# Reshaping a nanobody against an Actinomycetota virulence factor domain

The starting design is a 124-residue nanobody, modelled with all three of its CDR loops against a virulence factor domain-containing protein from Actinomycetota. The target sequence may be just one domain of that protein.

Target: MSRRRTAELVVIWWRDIPAQVNAQLGRERHQIVLPERFQRAIDRAKRKAGITTAAADVAQWRRRSRPLTGDPAEAAAGEARRLEELYDRSRLARIAANGGHDPAGAESPHDTAPAASSPTPPSPEEIP

Starting nanobody: QVQLVESGGGLVQPGGSLRLSCAASGFTSDFFIMGWFRQDPGKEREFVAALLSFNGKTAYADSVKGRFTISRDNAKNTLYLQMNNPKPEDTAVYYCARNDGLGGSLTAEGYDYWGQGTQVTVSS

The two are predicted to dock like this:
């Protein structure tokens, strides 16, 4: 019974730079492309990393997903807003200058602890 | 159950054209990479072309750039390889492949699902 599947929240990344948020339940799909500054950061990261061929570029895209409950459109909008706040201009510039890698996001114990400490108000879209 | 089925192979003359199709069924993810590989007997599968589902970006092996075009019909869940100006070196079994994780190598190891192949023979 496909209608009993939980909704899925999917974020598309180029290395450590997010590009797009999707929420999906059955045939219902909601897509939010993040603001242009994210694409500009990806383009800069490609130049810094020496990603000069389409084959090398295509290999860098990653999908990260998790199940969600509640309204998929609201969950997608909430996640997009969260990513826009988390990846401000200075963080994007730093990641782009580092070829698309975010060492603070990948290994930092602060990312684990500060995310749990609610740097923004509770996110009901993640937990309806 | 997921399935990839190639079709459209056959004999083609150099300078002609041929279009391969790969019908995909049973897949539930909209976020994937699909590609074409080819293989001569006794050799490793060789990357030909790939396409990302979510943004339509493509990549080609240098040996086929400008001659082959990969495309997809989303409504039919069908991947195509348009082979223009084929050469005798393009003779091979062509395989359709798919990976639902995105990312990773464009080598055969980066793909989880494979069709059974379709023979393309370019007469010399």
């Amino acid at each position: 019974m496909s209608r009993r599947r939980t909704a899925e929240l999917v974020v598309i990344w180029w290395r450590d730079i997010p590009a797009q948020v999707n929420a999906q339940l059955g045939r219902e799909r909601h897509q939010i492309v993040l603001p242009e500054r994210f694409q500009r950061a990806i383009d800069r990261a490609k130049r810094k990393a020496g990603i000069t061929t389409a084959a090398a570029d295509v290999a860098q895209w990653r999908r990260r997903s998790r199940p969600l409950t509640g309204d998929p459109a609201e969950a997608a909008a909430g996640e997009a807003r969260r990513l826009e706040e988390l990846y401000d201009r200075s963080r994007l510039a730093r990641i782009a200058a580092n070829g698309g890698h975010d060492p603070a996001g990948a290994e930092s114990p602060h990312d684990t602890a500060p995310a749990a400490s609610s740097p923004t108000p509770p996110s009901p879209e993640e937990i309806p | 159950q997921v399935q990839l089925v190639e079709s459209g192979g056959g004999l083609v003359q150099p300078g002609g054209s041929l279009r391969l199709s790969c019908a995909a069924s049973g897949f539930t993810s909209d976020f994937f990479i699909m590609g074409w590989f080819r293989q001569d007997p006794g050799k490793e599968r060789e990357f030909v072309a790939a396409l990302l589902s979510f943004n339509g970006k493509t990549a080609y092996a240098d040996s086929v750039k400008g001659r082959f075009t990969i495309s997809r019909d989303n409504a039919k869940n069908t991947l195509y390889l348009q082979m223009n100006n084929p050469k005798p070196e393009d003779t091979a079994v062509y395989y359709c492949a798919r990976n639902d994780g995105l990312g990773g190598s464009l080598t055969a190891e980066g793909y989880d699902y494979w069709g059974q192949g379709t023979q393309v023979t370019v007469s010399s």

Numbering runs sequentially along each chain and follows no antibody scheme. Every structure and every gain or loss in binding here is a prediction, with no measured affinity behind it.

CDR1 lies on the target's strands. Its F31 rests against target V10, I12 and N22, D30 forms a salt bridge with target R29, and T28 and S29 hydrogen-bond to target Q24 and R63, respectively. In CDR2, L52 and F54 meet target W61, A59 nestles against the helical target residues A54, A55 and V58, and K57 sits near the like charge of target K46. In CDR3, L102 covers target I12 and W61 through R63, and L106 touches target A55. Backbone hydrogen bonds link binder D100, G103 and G104 to target R63, W61 and A59, respectively.

Each mutant is made from the running best, initially this design, and compared with it.

## G101R

What happens when CDR3 takes on an arginine through G101R? The result is a predicted loss. Like the glycine, the arginine only grazes target R63. The pose shifts, and although binder L106 reaches target V58, D100 loses its backbone hydrogen bond to target R63 and L102 leaves target I12. Extra positive charge may suit this arginine-rich strand poorly, or the loop may need glycine's flexibility.

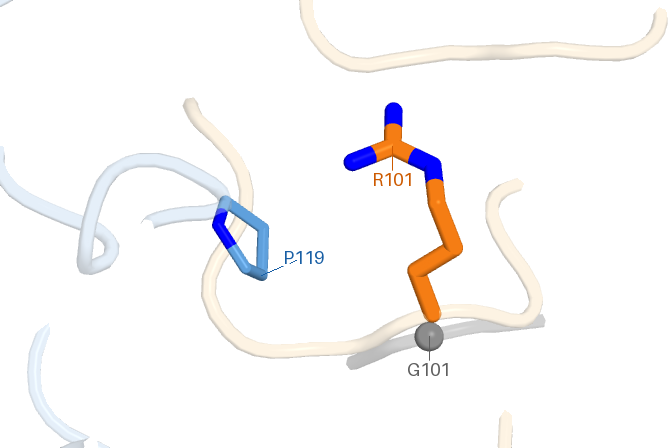
G101R near target P119, with the old binder laid onto the new pose; in close-ups the old side chain is gray, the new one orange and target residues blue. These views use one predicted model apiece and draw its polar contacts as dashes; a bond that most other predictions lack is treated as absent in the text.

## F31L

How does F31L, trading an aromatic ring for a branched side chain in CDR1, affect the design? Predicted binding is about level. Leucine covers target V10, I12 and N22 just as phenylalanine does, suggesting that this patch has no special need for a ring. The running best keeps F31.

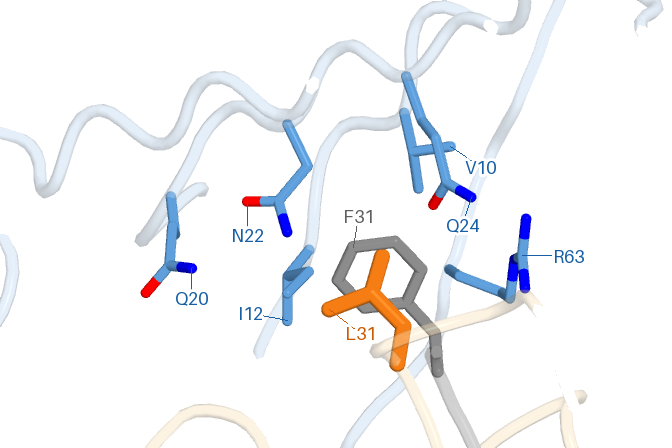
F31L with target V10, I12, N22 and their neighbours.

## A59D

What does A59D do in the binder's CDR2? It brings a large predicted loss. The alanine fits against target A54, A55 and V58, whereas the aspartate mutant has no reliable pose. A carboxylate pressed against this nonpolar helix surface would probably shed water without finding a compensating partner.

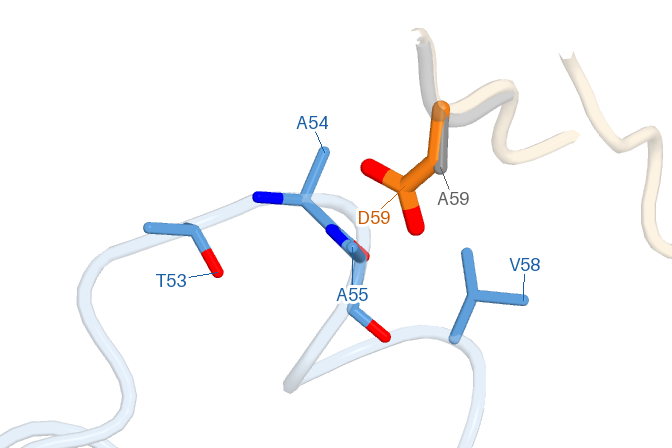
A59D laid onto the earlier design's pose, beside target T53, A54, A55 and V58.

## L52M/N55M

How does CDR2 fare with two methionines, L52M/N55M? Predicted binding suffers a large loss. Binder L52 had been lying against target V58 and W61, with N55 just brushing W61, and the mutant cannot be placed with confidence. Flexible methionine may fill leucine's space less well, but either change could be responsible.

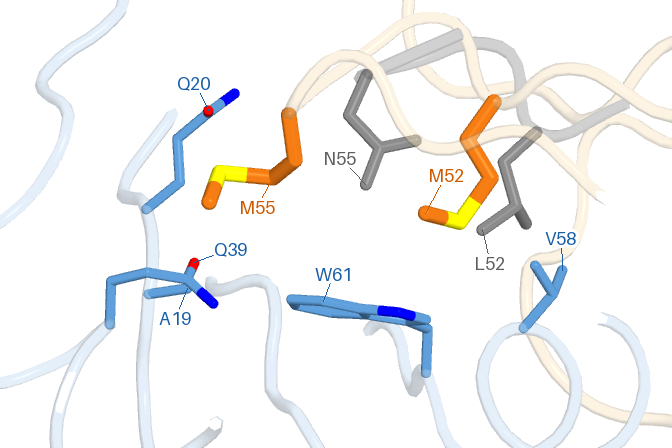
L52M/N55M with target Q20, V58, W61 and other nearby residues.

## G103Y

What follows from putting a tyrosine into CDR3 with G103Y? A large predicted loss follows, with no dependable model of the complex. The glycine forms a backbone-to-backbone hydrogen bond with target W61. Such pairing brings the chains close together, plausibly leaving no room for a bulky ring.

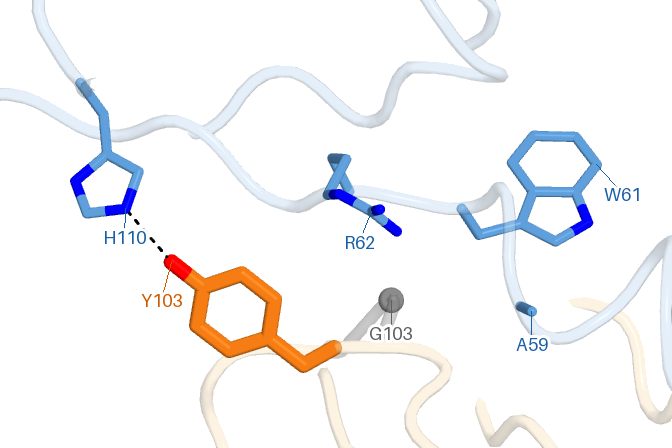
G103Y with target A59, W61, R62 and H110.

## D30H

What is the effect of D30H in CDR1? This change is a large predicted loss, and the pose becomes uncertain. The aspartate lies against target R29 and forms a salt bridge with it. Histidine is mostly neutral and cannot supply that negative charge, which may explain the result.

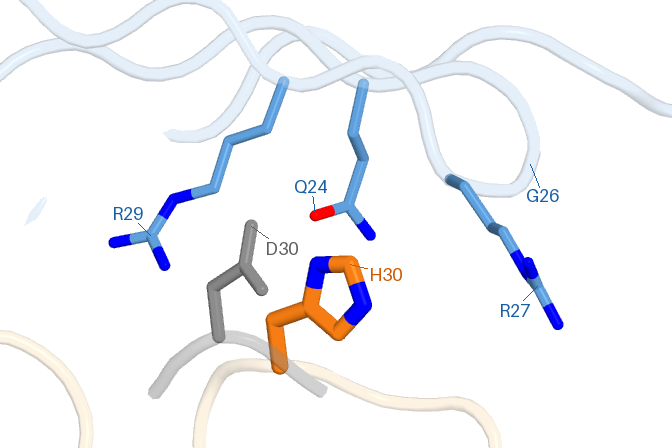
D30H with target Q24, G26, R27 and R29.

## A59S

How does a single added hydroxyl, the binder change A59S, play out? The predicted loss is large. Alanine's fit against target A54, A55 and V58 gives way to a complex with no well-defined arrangement. Serine is small and uncharged, so charge alone cannot explain both mutants at this position. The likelier reading is that this snug, nonpolar spot resists polar groups.

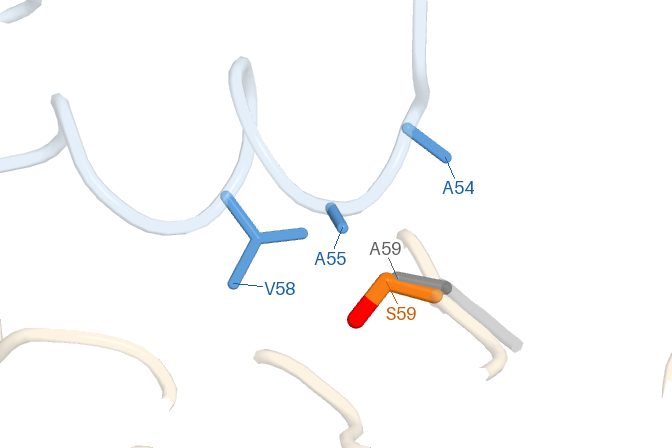
A59S with target A54, A55 and V58.

## F32L/G104S

What comes of pairing a CDR1 change with a CDR3 change in F32L/G104S? Together they give a predicted gain and become the running best. Binder F32 had no consistent target contact, but L32 lies against target W61, R62 and R63. S104 gives up glycine's backbone hydrogen bond to target A59 and only skims that residue and R62.

The pose shifts as well: binder I33 reaches target V58, D30 no longer packs against target R29, and F31 leaves target V10 and I12. The new leucine contacts are a tempting explanation, but neither change is tested alone, so the credit belongs to the pair.

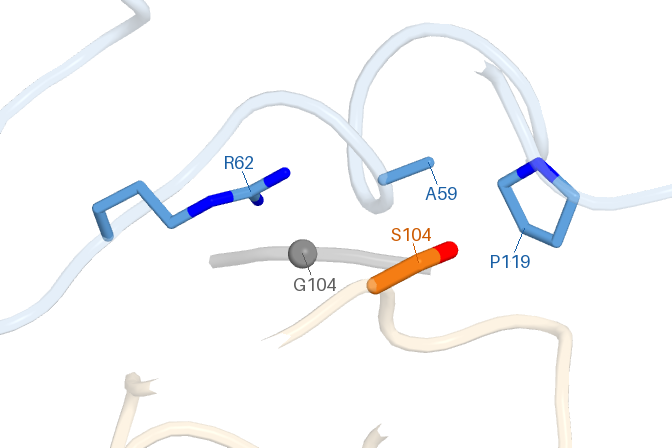
G104S near target A59, R62 and P119, with the old binder laid onto the new pose.

## S105A

What does removing a CDR3 hydroxyl with S105A do? It yields a predicted gain, and the running best now carries F32L/G104S/S105A. The serine made only glancing contact with target A59, while the alanine settles against target V58. A small nonpolar group seems to suit this helix face. The pose also adjusts, with binder L32 exchanging target W61 for I12 and binder I33 leaving target V58.

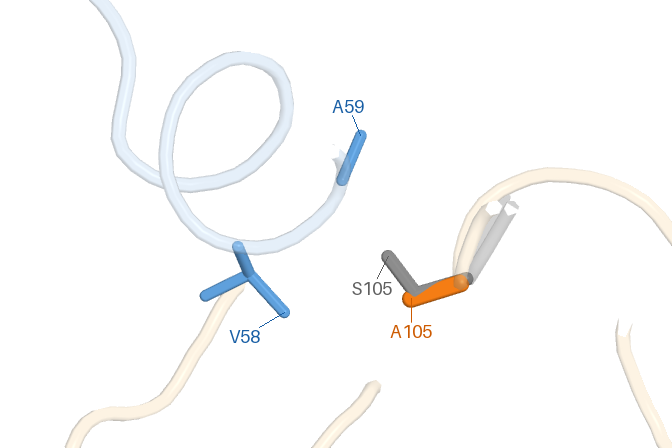
S105A with target V58 and A59.

## L106F

How does the design respond to a ring in CDR3, introduced by L106F? It shows a large predicted loss. The leucine rests on target A55 and A59, and the mutant yields no trustworthy pose. Leucine may match these small helix residues better than a flat, rigid ring does, though there are no new contacts to confirm it.

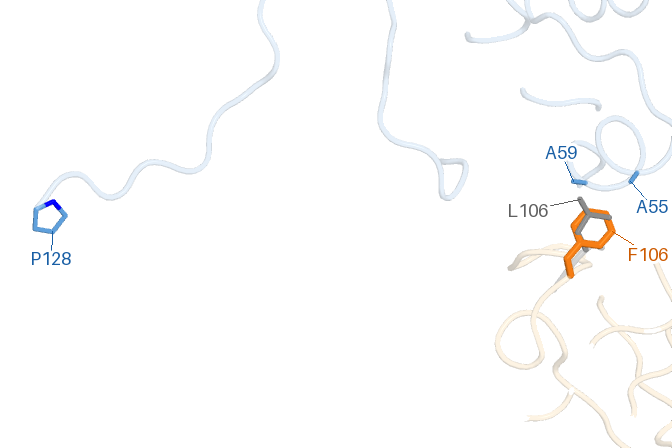
L106F with target A55, A59 and P128.

## L52F

What about the same substitution in CDR2, L52F? Here the outcome is a large predicted loss. In the running best the leucine leans on target W61, but with phenylalanine the binder's placement is unresolved. Read alongside L52M/N55M, this suggests that leucine's shape matters and that hydrophobicity alone is insufficient.

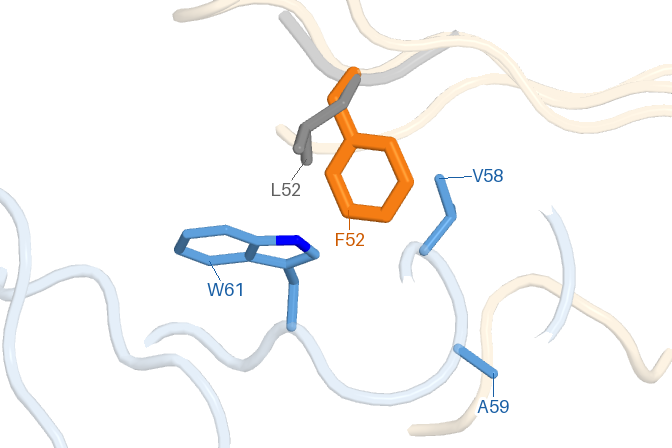
L52F laid onto the earlier design's pose, beside target V58, A59 and W61.

## F54L

Where does the opposite swap, F54L in CDR2, lead? It leads to a predicted loss. Both side chains touch target I12, Q20 and W61, and the mutant even adds a hydrogen bond from binder S29 to target R63 and contact between binder L32 and target W61. The contacts therefore do not explain the outcome. Perhaps the broader ring covers the patch more fully.

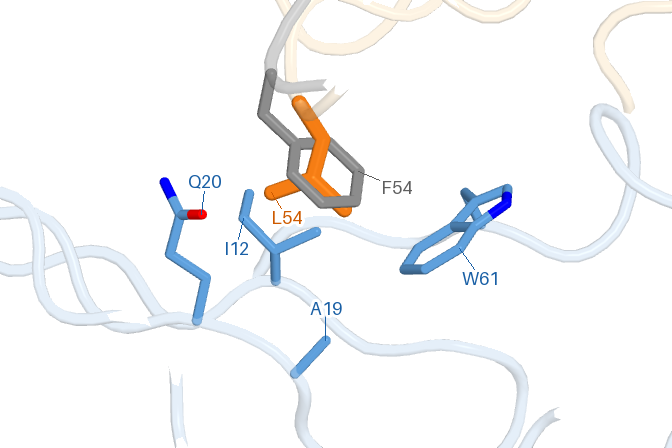
F54L with target I12, A19, Q20 and W61.

## S104A

What happens when S104A takes the hydroxyl off another CDR3 serine? A large predicted loss results. The serine lightly touches target A59 and R62, whereas the alanine has no lasting contact and the pose moves. Such faint contacts hardly account for the size of the effect. Since glycine also supports a bound pose here, the position may act through the shape of the loop.

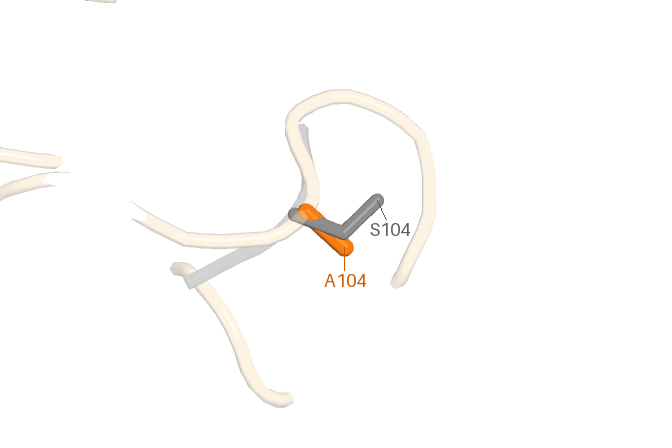
S104A with the old binder laid onto the new pose and no target residue near enough to be drawn.

## D100M/L106F

How does L106F behave with a second CDR3 change, in D100M/L106F? The pair is a predicted loss. Methionine, like the aspartate, only brushes target R63. Binder F106 keeps leucine's contact with target A55 but trades target A59 for V58. In the shifted pose, binder D30 gains hydrogen bonds to target N22, Q24 and R63, the latter two involving backbone, while L32 leaves target I12 and A105 leaves target V58.

The loss is milder than with L106F alone, so D100M appears to soften it. The ring can evidently be accommodated, though perhaps at the expense of neighbouring contacts.

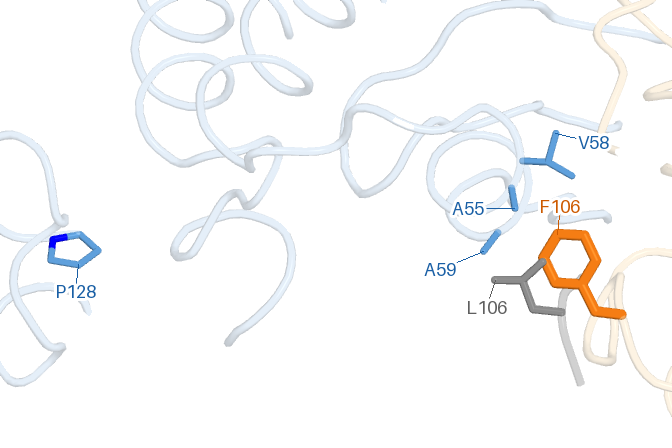
L106F in the double mutant, with target A55, V58, A59 and P128.

## A105I

What does a larger nonpolar side chain do in CDR3, with A105I? The change produces a large predicted loss. Alanine sits against target V58, but the isoleucine mutant finds no convincing pose. Given that alanine outdoes serine here, the site seems to favor a group that is both nonpolar and small.

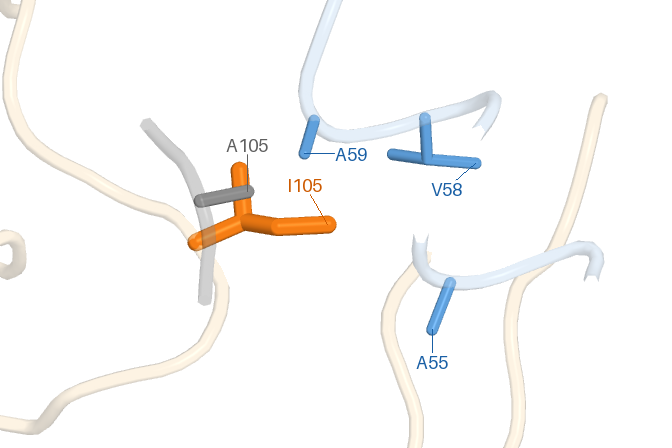
A105I with target A55, V58 and A59.

## L102E

What is the result of placing a negative charge in CDR3 with L102E? It is a predicted gain, and the mutant becomes the running best. In the preceding pose the leucine no longer has a steady target contact, while the glutamate lies against target R64. An acid plausibly suits this run of arginines, although the modelled contact is packing and not a salt bridge.

The pose shifts too. Binder S29 meets target Q24, L52 regains target V58, and L32 moves from target I12 and R62 to V10, while binder A59 lets go of target A54.

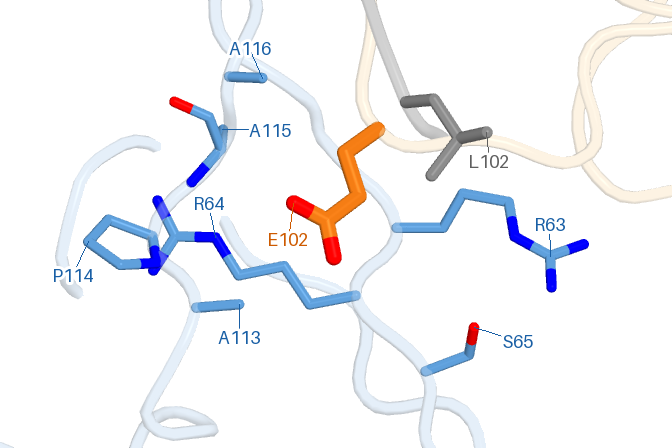
L102E near target R63, R64 and S65, with the old binder laid onto the new pose.

## What this target wants

The best design overall carries F32L/L102E/G104S/S105A. It shows a large predicted gain over the start and has a confidently modelled interface.

Final nanobody: QVQLVESGGGLVQPGGSLRLSCAASGFTSDFLIMGWFRQDPGKEREFVAALLSFNGKTAYADSVKGRFTISRDNAKNTLYLQMNNPKPEDTAVYYCARNDGEGSALTAEGYDYWGQGTQVTVSS

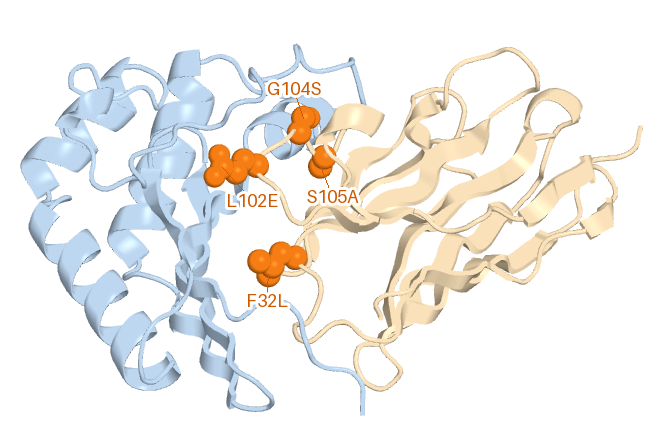
The whole final complex, with the target pale blue, the binder pale orange and side chains that differ from the start as orange spheres.

The predictions favor closely fitted nonpolar side chains around the target's helix and W61. That means binder L52 on target V58 and W61, the aromatic F54 on target I12 and W61, the small A59 on target A55 and V58, and L106 on target A55 and A59. Binder L32 adds packing against target V10 and R63, though its benefit is seen only together with G104S.

Facing the target's arginines, the predictions favor acids. In the final model, binder D30 and D100 form salt bridges with target R29 and R63, respectively, and E102 lies against target R64. Binder K57 pairs with target D57 but remains near the like charge of target K46.

The middle of CDR3 does best with small residues: glycine at 101 and 103, serine at 104 and alanine at 105. The predictions argue against polar groups at binder position 59, removing the acid at 30, arginine at 101, alanine at 104, and extra bulk at 52, 103, 105 or 106.